# Editing a minibinder against a Myxococcales acyl-CoA thioesterase

The binder covered an exposed strand edge of an acyl-CoA thioesterase from a Myxococcales bacterium, along with a neighbouring helix and loops near both ends of the chain. All structures and changes in binding described here were computed, and none was measured.

Target sequence: MPLRDSSDSTSSPHRDGPGLCAVRRVEVSWGDCDASGIVFYPRYYAWFDECTHALLAGVGLGHDVLRERYRLTGAPLVQAAARFRSPATYGDTLLATSRVARVGSRSFTVEHRLAIGDRGVVEGEETRVWAEATGSSPPSLRAVAIPDDVRALLLGA

Starting binder, 63 residues: MKKYKMYLVGARLLDSEGKPIASKPFLHISESESPEEAMQDMRDYFKSMGINREPSSARVISN

Predicted starting complex, target first:
């Protein structure tokens, strides 16, 4: 049953259970590590990005569809944050779990957790805006309302 | 071709007795080596999050 809340004008899958979820595996390579032998922290943000796009692609919102059907070049990031719990190193396989935590009028938030077994490695959050490319070279970006069909996919429906 | 494939996992809500409800399943994504692993990975995730859903299907996502 959808929940109505007059104090909150945006849909929030967190309160009604999860939105779209994804589970992936990430294999740490030599190239992911710095001189100290642990993962160089920006690699985690790249993995967040890959996880979000895999989640979108999995429900039919791959790069080609976003570009051609929705005139998007790739839902621009407006905020990202991470909390680093423990290190990862070459040869580790990280279980990456992602979920759509919030869907606003023109934005959505994806939460990520990367772990080795029960040991948390990093918790991340990405907020992205639904934006169309407009104009010529270079194009400008304009935030627009998330289409109803896309909103349903993000909510796991 | 690839070791991992993308699976669209359908998961059904459970009633208060833990039995699947015959409602339309929720769709989720799992990158795994097999449909059985995809469902198990999602089941483990649901359990870890306290989500009362049970995977019932998995099919490879073709591009």
């Amino acid at each position: 049953m959808p929940l109505r809340d007059s104090s909150d004008s945006t849909s929030s899958p967190h309160r009604d259970g999860p939105g779209l979820c994804a589970v992936r595996r990430v294999e740490v390579s030599w190239g992911d590590c710095d001189a100290s032998g642990i993962v160089f922290y920006p690699r985690y943000y790249a993995w967040f990005d890959e996880c979000t796009h895999a989640l979108l692609a999995g429900v039919g919102l791959g790069h080609d569809v976003l570009r051609e059907r929705y005139r998007l070049t790739g839902a621009p990031l407006v905020q990202a944050a991470a909390r680093f719990r423990s290190p990862a190193t070459y040869g580790d396989t990280l279980l990456a779990t992602s979920r759509v935590a919030r869907v606003g009028s023109r934005s959505f938030t994806v939460e990520h957790r990367l772990a080795i077994g029960d040991r948390g490695v990093v918790e991340g959050e990405e907020t992205r805006v639904w934006a169309e490319a407009t104009g010529s070279s270079p194009p400008s970006l304009r935030a627009v309302a998330i289409p109803d069909d896309v909103r349903a996919l993000l909510l796991g429906a | 071709m690839k070791k991992y494939k993308m699976y669209l996992v359908g998961a059904r809500l459970l009633d208060s007795e833990g039995k699947p409800i015959a409602s339309k399943p929720f769709l989720h994504i799992s990158e795994s080596e097999s449909p059985e692993e995809a469902m198990q990975d999602m089941r483990d995730y649901f359990k870890s999050m306290g989500i009362n859903r049970e995977p019932s299907s998995a099919r490879v996502i073709s591009n």

The binder's second strand paired with the target's backbone at Cys21 and Val23, while its helix lay across target Val23, Arg25, Thr97 and Arg99. Each candidate was made from the best design so far, called the reference, and compared with it. Edited residues are always the binder's.

## Candidate 1

Honestly, glutamate 31 to arginine with methionine 49 to phenylalanine looked like a large step backward in predicted binding. Glu31 had formed a salt bridge with target Arg24, and Met49 had rested against target Arg99. The candidate could not be placed reliably. Repulsion between Arg31 and Arg24 was a plausible cause.

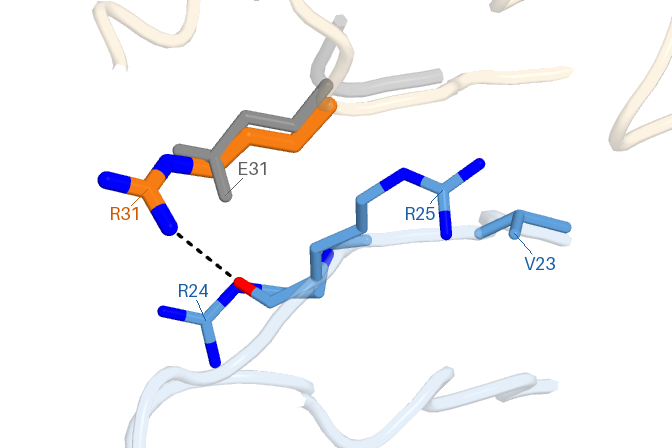
Glutamate 31 to arginine beside target Val23, Arg24 and Arg25, with the old side chain gray, the new one orange and the target blue. These views use one predicted model apiece and draw its polar contacts as dashes; some don't hold up in repeat predictions, and the text doesn't count them.

## Candidate 2

Serine 30 to tryptophan with tyrosine 45 to serine was flagged for a predicted affinity loss. Ser30 had only grazed target Val23, whereas Tyr45, on the helix, had covered target Cys21 and Thr97. No dependable binding geometry emerged, so either the added bulk or the missing ring could have been responsible.

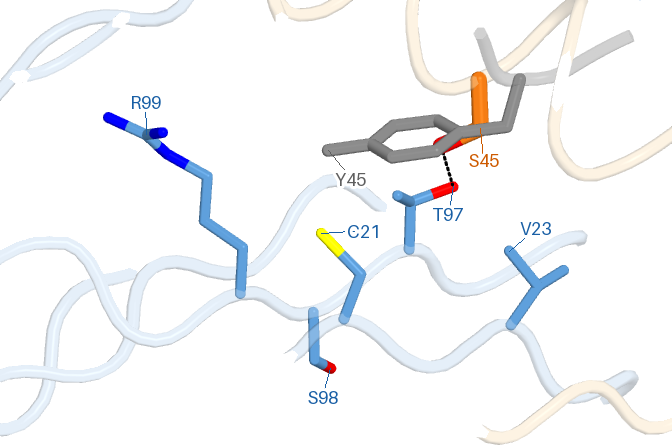
Tyrosine 45 to serine near target Cys21, Val23 and Thr97.

## Candidate 3

Leucine 27 to arginine with methionine 49 to glutamate greatly strengthened the modelled interaction. Leu27, on the pairing strand, had made little contact. Arg27 hydrogen-bonded backbone to backbone with target Gly156 and also bonded to the Ala157 backbone. Glu49 turned a simple contact with target Arg99 into a salt bridge, and binder Arg53 gained hydrogen bonds to the target backbone at Pro18 and Gly19.

Both edits gave polar target groups a partner, though their shares of the gain could not be separated. This became the reference.

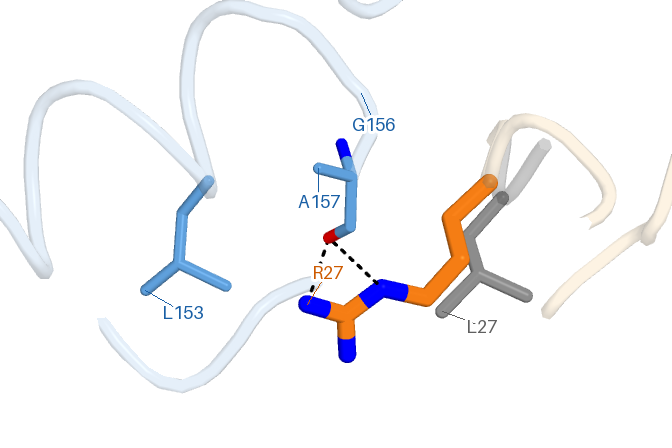
Leucine 27 to arginine near target Leu153, Gly156 and Ala157.

## Candidate 4

Modelling placed proline 25 to threonine with serine 30 to tryptophan far below the reference. Thr25, in a loop, remained as marginal a contact as the proline. Trp30 settled against target Val23, but binder Met42 lost that contact, and the salt bridges from binder Glu31 to target Arg24 and binder Asp41 to target Arg25 disappeared. The large ring may have crowded its neighbours.

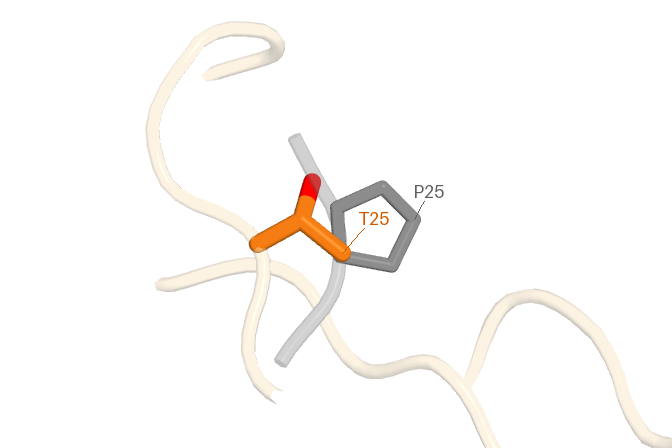
Proline 25 to threonine, with no target residue close enough to draw.

## Candidate 5

Isoleucine 29 to leucine with tyrosine 45 to glycine looked like a major setback for predicted binding. Ile29 had paired with the target strand and touched Ala22 and Gly58; Tyr45 had covered target Cys21, Val23 and Thr97. The candidate's placement was uncertain. Glycine removes that cover and tends to destabilize helices, making it the likelier suspect.

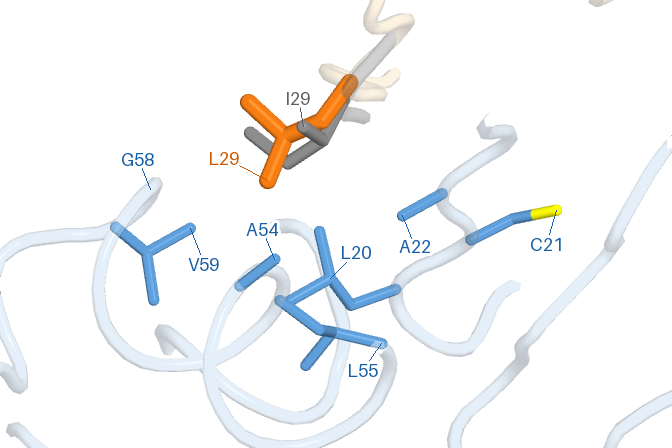
Isoleucine 29 to leucine among target Leu20, Ala22, Leu55 and Gly58.

## Candidate 6

Histidine 28 to tyrosine with isoleucine 29 to tyrosine raised a flag for a large predicted affinity loss. His28 had hydrogen-bonded to the backbone of target Cys21, beside the strand pairing at Ile29. No trustworthy complex was obtained. Adjacent tyrosines may have been too bulky for this close-fitting stretch.

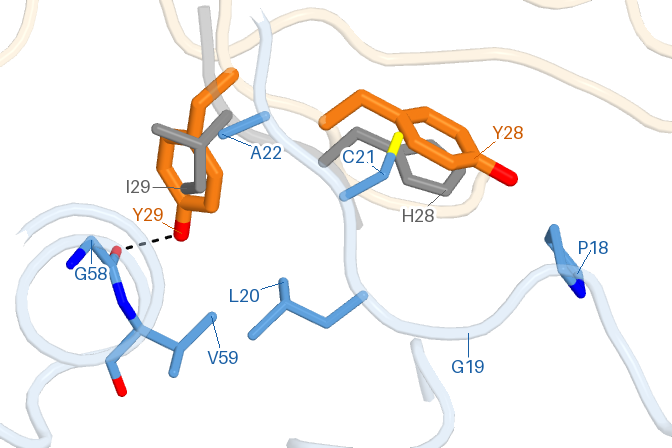
Histidine 28 and isoleucine 29, each to tyrosine, near target Leu20, Cys21, Ala22 and Gly58.

## Candidate 7

Methionine 6 to alanine with tyrosine 45 to alanine weakened the computed interaction. Ala6, on the first strand, gave up faint contacts with target Ala54 and Gly58. Ala45 still reached target Thr97 but not Cys21 or Val23. Since alanine suits helices, the lost surface coverage seemed the better explanation.

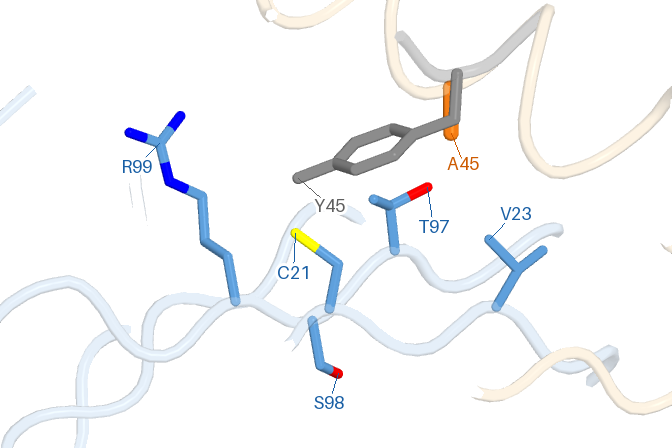
Tyrosine 45 to alanine near target Cys21, Val23 and Thr97.

## Candidate 8

Phenylalanine 26 to tyrosine with isoleucine 29 to leucine was predicted to bind better than the reference. Tyr26 kept the ring contact with target His14 and added a hydrogen bond to it, as its hydroxyl would allow. Leu29 preserved the strand pairing and the contacts with target Ala22 and Gly58, while also reaching Leu20 and Leu55.

Leucine, branching farther from the backbone, appeared to fill this hydrophobic patch more fully, which pointed further toward Gly45 as the trouble in candidate 5. Neither edit was isolated, and both were carried into the new reference.

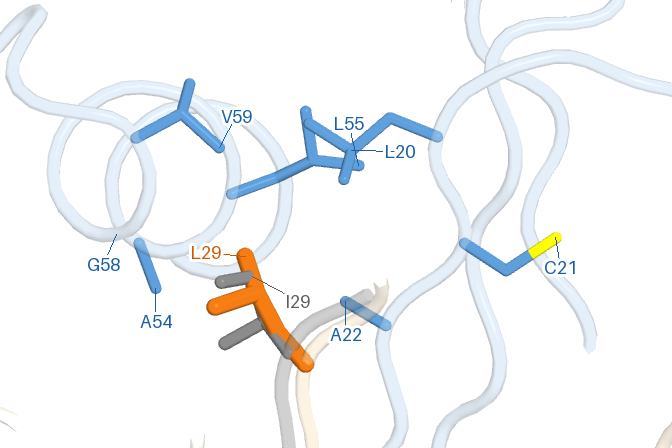
Isoleucine 29 to leucine among target Leu20, Ala22, Leu55 and Gly58.

## Candidate 9

Honestly, methionine 6 to phenylalanine with leucine 29 to methionine looked much worse in the predictions. Phe6 still only brushed target Ala54. Met29 kept the strand pairing and target Ala22, but exchanged Leu20, Leu55 and Gly58 for Arg24 and Ala54. The flexible side chain may have fitted the patch less securely.

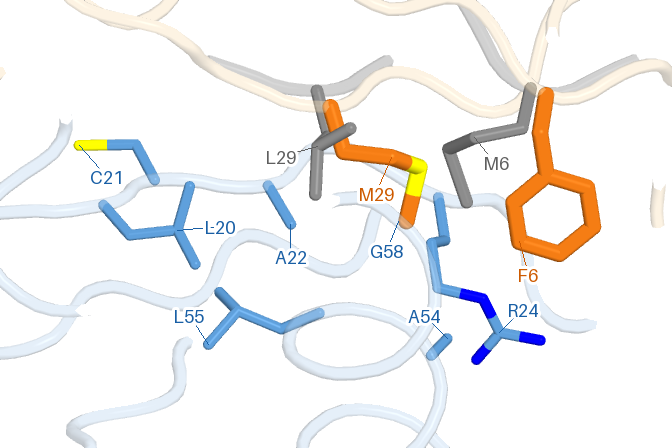
Leucine 29 to methionine and methionine 6 to phenylalanine near target Ala22, Arg24, Ala54 and Leu55.

## Candidate 10

Tyrosine 4 to leucine with glutamate 31 to lysine was flagged for a steep drop in predicted affinity. Leu4 lost the tyrosine's contact with target Arg25. Lys31 still paired with target Val23, but lost the Arg24 salt bridge and a backbone hydrogen bond to Arg25. As in candidate 1, a positive charge probably sat poorly beside these arginines.

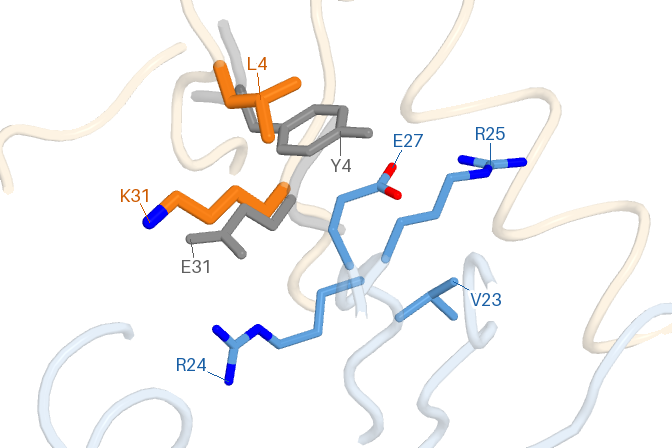
Glutamate 31 to lysine and tyrosine 4 to leucine near target Arg24, Arg25 and Glu27.

## Candidate 11

Leucine 29 to methionine with isoleucine 51 to leucine sharply weakened the modelled interaction. This time Met29 retained all of leucine's partners, so its contacts did not explain the result. Leu51 no longer held target Pro18, and binder Tyr26 and Leu13 lost target His14 and Asp16, respectively. Release of that target loop may have been the cost.

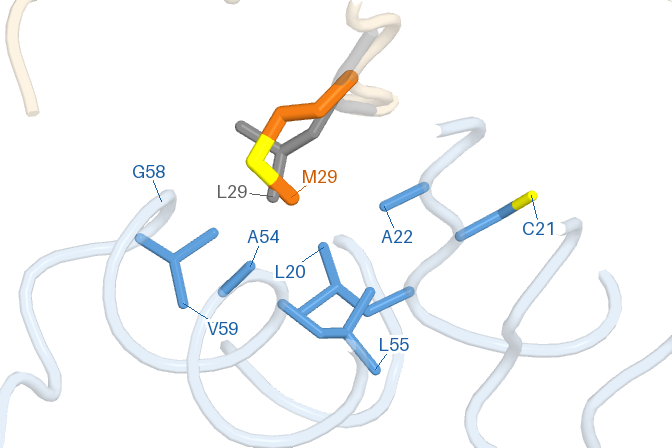
Leucine 29 to methionine among target Leu20, Ala22, Leu55 and Gly58.

## Candidate 12

The calculation put histidine 28 to phenylalanine with arginine 53 to aspartate below the reference. Phe28 touched target Cys21 and Val23, but its ring could not reproduce histidine's hydrogen bond. Arg53, on the third strand, had formed a salt bridge with target Asp16 and bonded to the Pro18 backbone. Asp53 made no lasting contact, perhaps repelled by Asp16. The binder also shifted, and its Tyr26 left target His14.

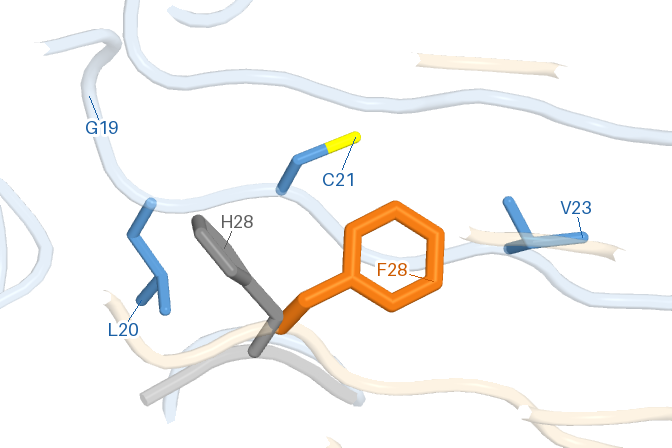
Histidine 28 to phenylalanine near target Leu20, Cys21 and Val23.

## Candidate 13

Aspartate 41 to arginine with tyrosine 45 to valine looked like a long step backward for computed binding. Arg41 replaced a salt bridge to target Arg25 with a nearby like charge. Val45 kept target Thr97 but lost Cys21. Both helix edits plausibly hurt, through repulsion and reduced coverage.

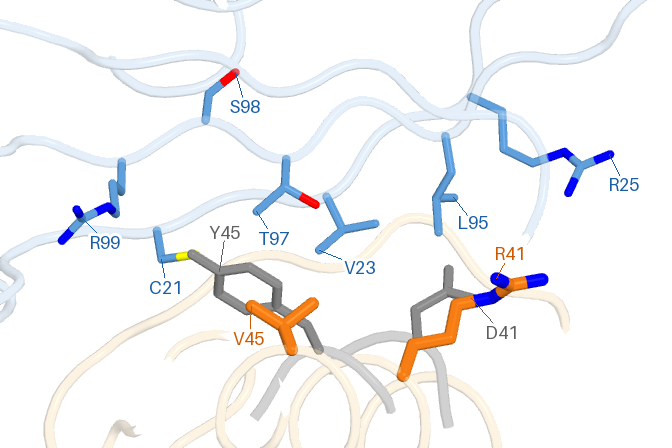
Tyrosine 45 to valine and aspartate 41 to arginine near target Cys21, Arg25 and Thr97.

## Candidate 14

Methionine 6 to leucine with aspartate 41 to glutamate drew a flag for a large predicted affinity loss. Leu6 remained peripheral, and Glu41 kept both the contact with target Val23 and the Arg25 salt bridge. These contacts did not explain the loss, although binder Leu29 slipped off target Leu20 and binder Arg53 lost its bridge to target Asp16.

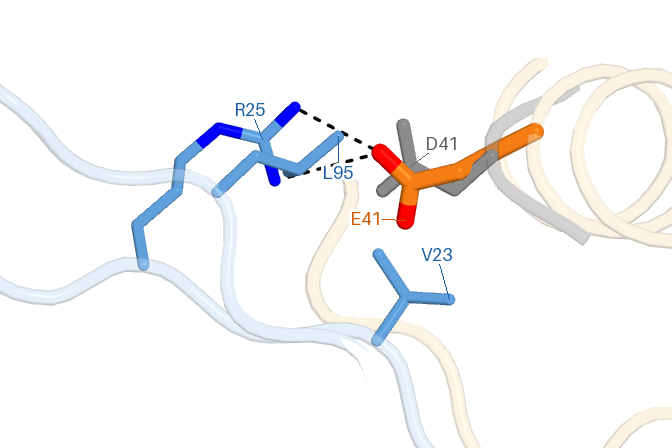
Aspartate 41 to glutamate beside target Val23 and Arg25.

## Candidate 15

Tyrosine 26 to histidine with glutamate 31 to serine greatly weakened the predicted interaction. His26 left target His14 for Gly156 and the Leu155 backbone. Ser31 kept its backbone hydrogen bonds but could not form the salt bridge with target Arg24. Merely avoiding a positive charge here seemed insufficient, though the departure from His14 could also have mattered.

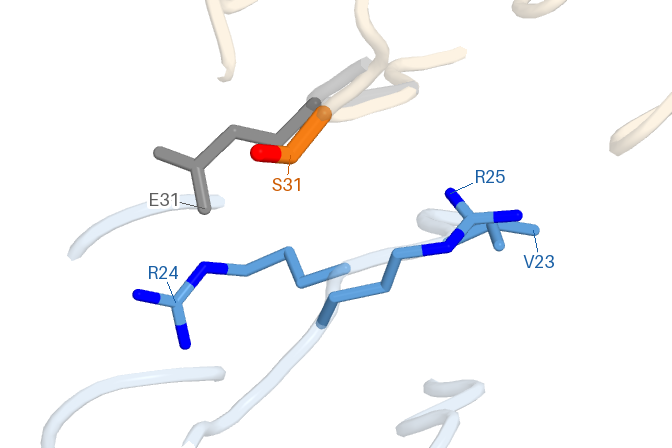
Glutamate 31 to serine beside target Val23, Arg24 and Arg25.

## Candidate 16

Modelling ranked arginine 27 to leucine with histidine 28 to leucine far beneath the reference. Leu27 lost the hydrogen bonds to target Gly156 and Ala157. Leu28 touched target Cys21 and Val23 without bonding to the Cys21 backbone, and binder Tyr26 lost target His14. Hydrophobic contact apparently did not compensate for the polar links.

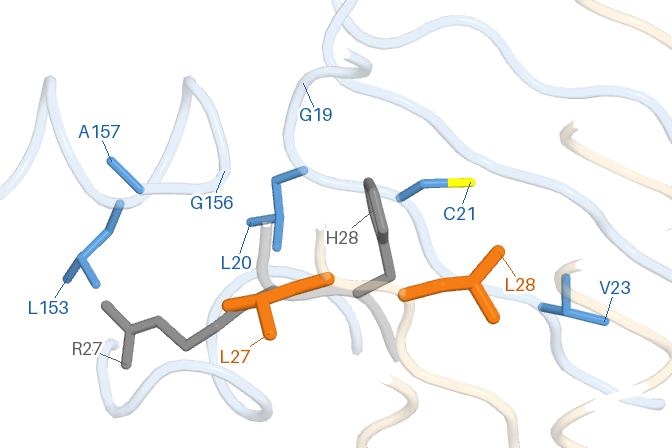
Histidine 28 and arginine 27, each to leucine, near target Cys21, Val23, Gly156 and Ala157.

## Candidate 17

Arginine 27 to leucine with leucine 29 to isoleucine looked like a severe setback in predicted binding. The edits restored the starting residues where Arg27 had held the target's tail and Leu29 had reached target Leu20 and Leu55. The complex could not be modelled with confidence, so the new contacts were unknown.

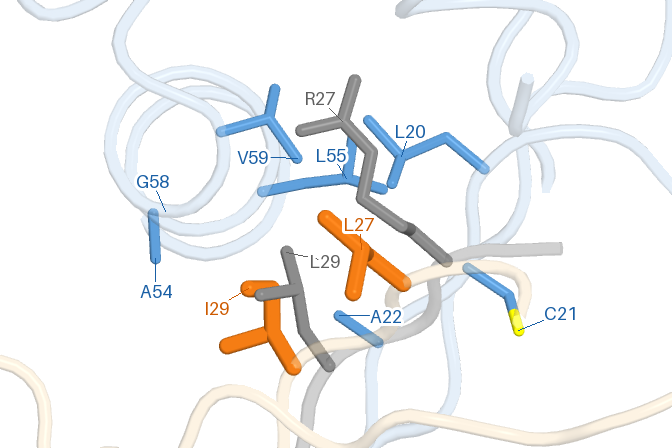
Leucine 29 to isoleucine and arginine 27 to leucine, with target Leu20, Ala22, Leu55 and Gly58.

## The best design

Candidate 8 was the best overall, with a confidently modelled interface and far better predicted binding than the start. It carried phenylalanine 26 to tyrosine, leucine 27 to arginine, isoleucine 29 to leucine and methionine 49 to glutamate.

Final sequence: MKKYKMYLVGARLLDSEGKPIASKPYRHLSESESPEEAMQDMRDYFKSEGINREPSSARVISN

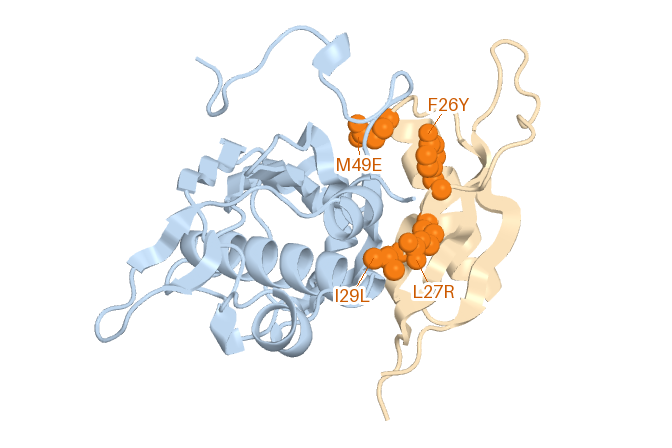
The final complex, with the target pale blue, the binder pale orange and the side chains that differ from the start as orange spheres.

## What this target wants

Because edits came in pairs, preferences at single positions remained inferences. The predictions favored a binder strand paired with target Cys21 and Val23 through positions 29 and 31, with leucine at 29 filling the patch of target Leu20, Ala22, Leu55 and Gly58. Alongside it, they favored hydrogen-bonding residues: Tyr26 for target His14, Arg27 for the target's tail and His28 for the target's Cys21 backbone.

Charges were best matched, with binder Glu31, Asp41 and Glu49 facing target Arg24, Arg25 and Arg99, and binder Arg53 facing target Asp16. A large ring at binder position 45 covered target Cys21 and Thr97, and binder Ile51 held target Pro18.

The predictions disfavored designs with positive charge at binder positions 31 or 41, smaller residues at 45, tryptophan at 30, methionine or tyrosine at 29, or purely hydrophobic residues at 27 and 28. Even conservative swaps at 41 and 51 appeared only in designs predicted to bind much more weakly.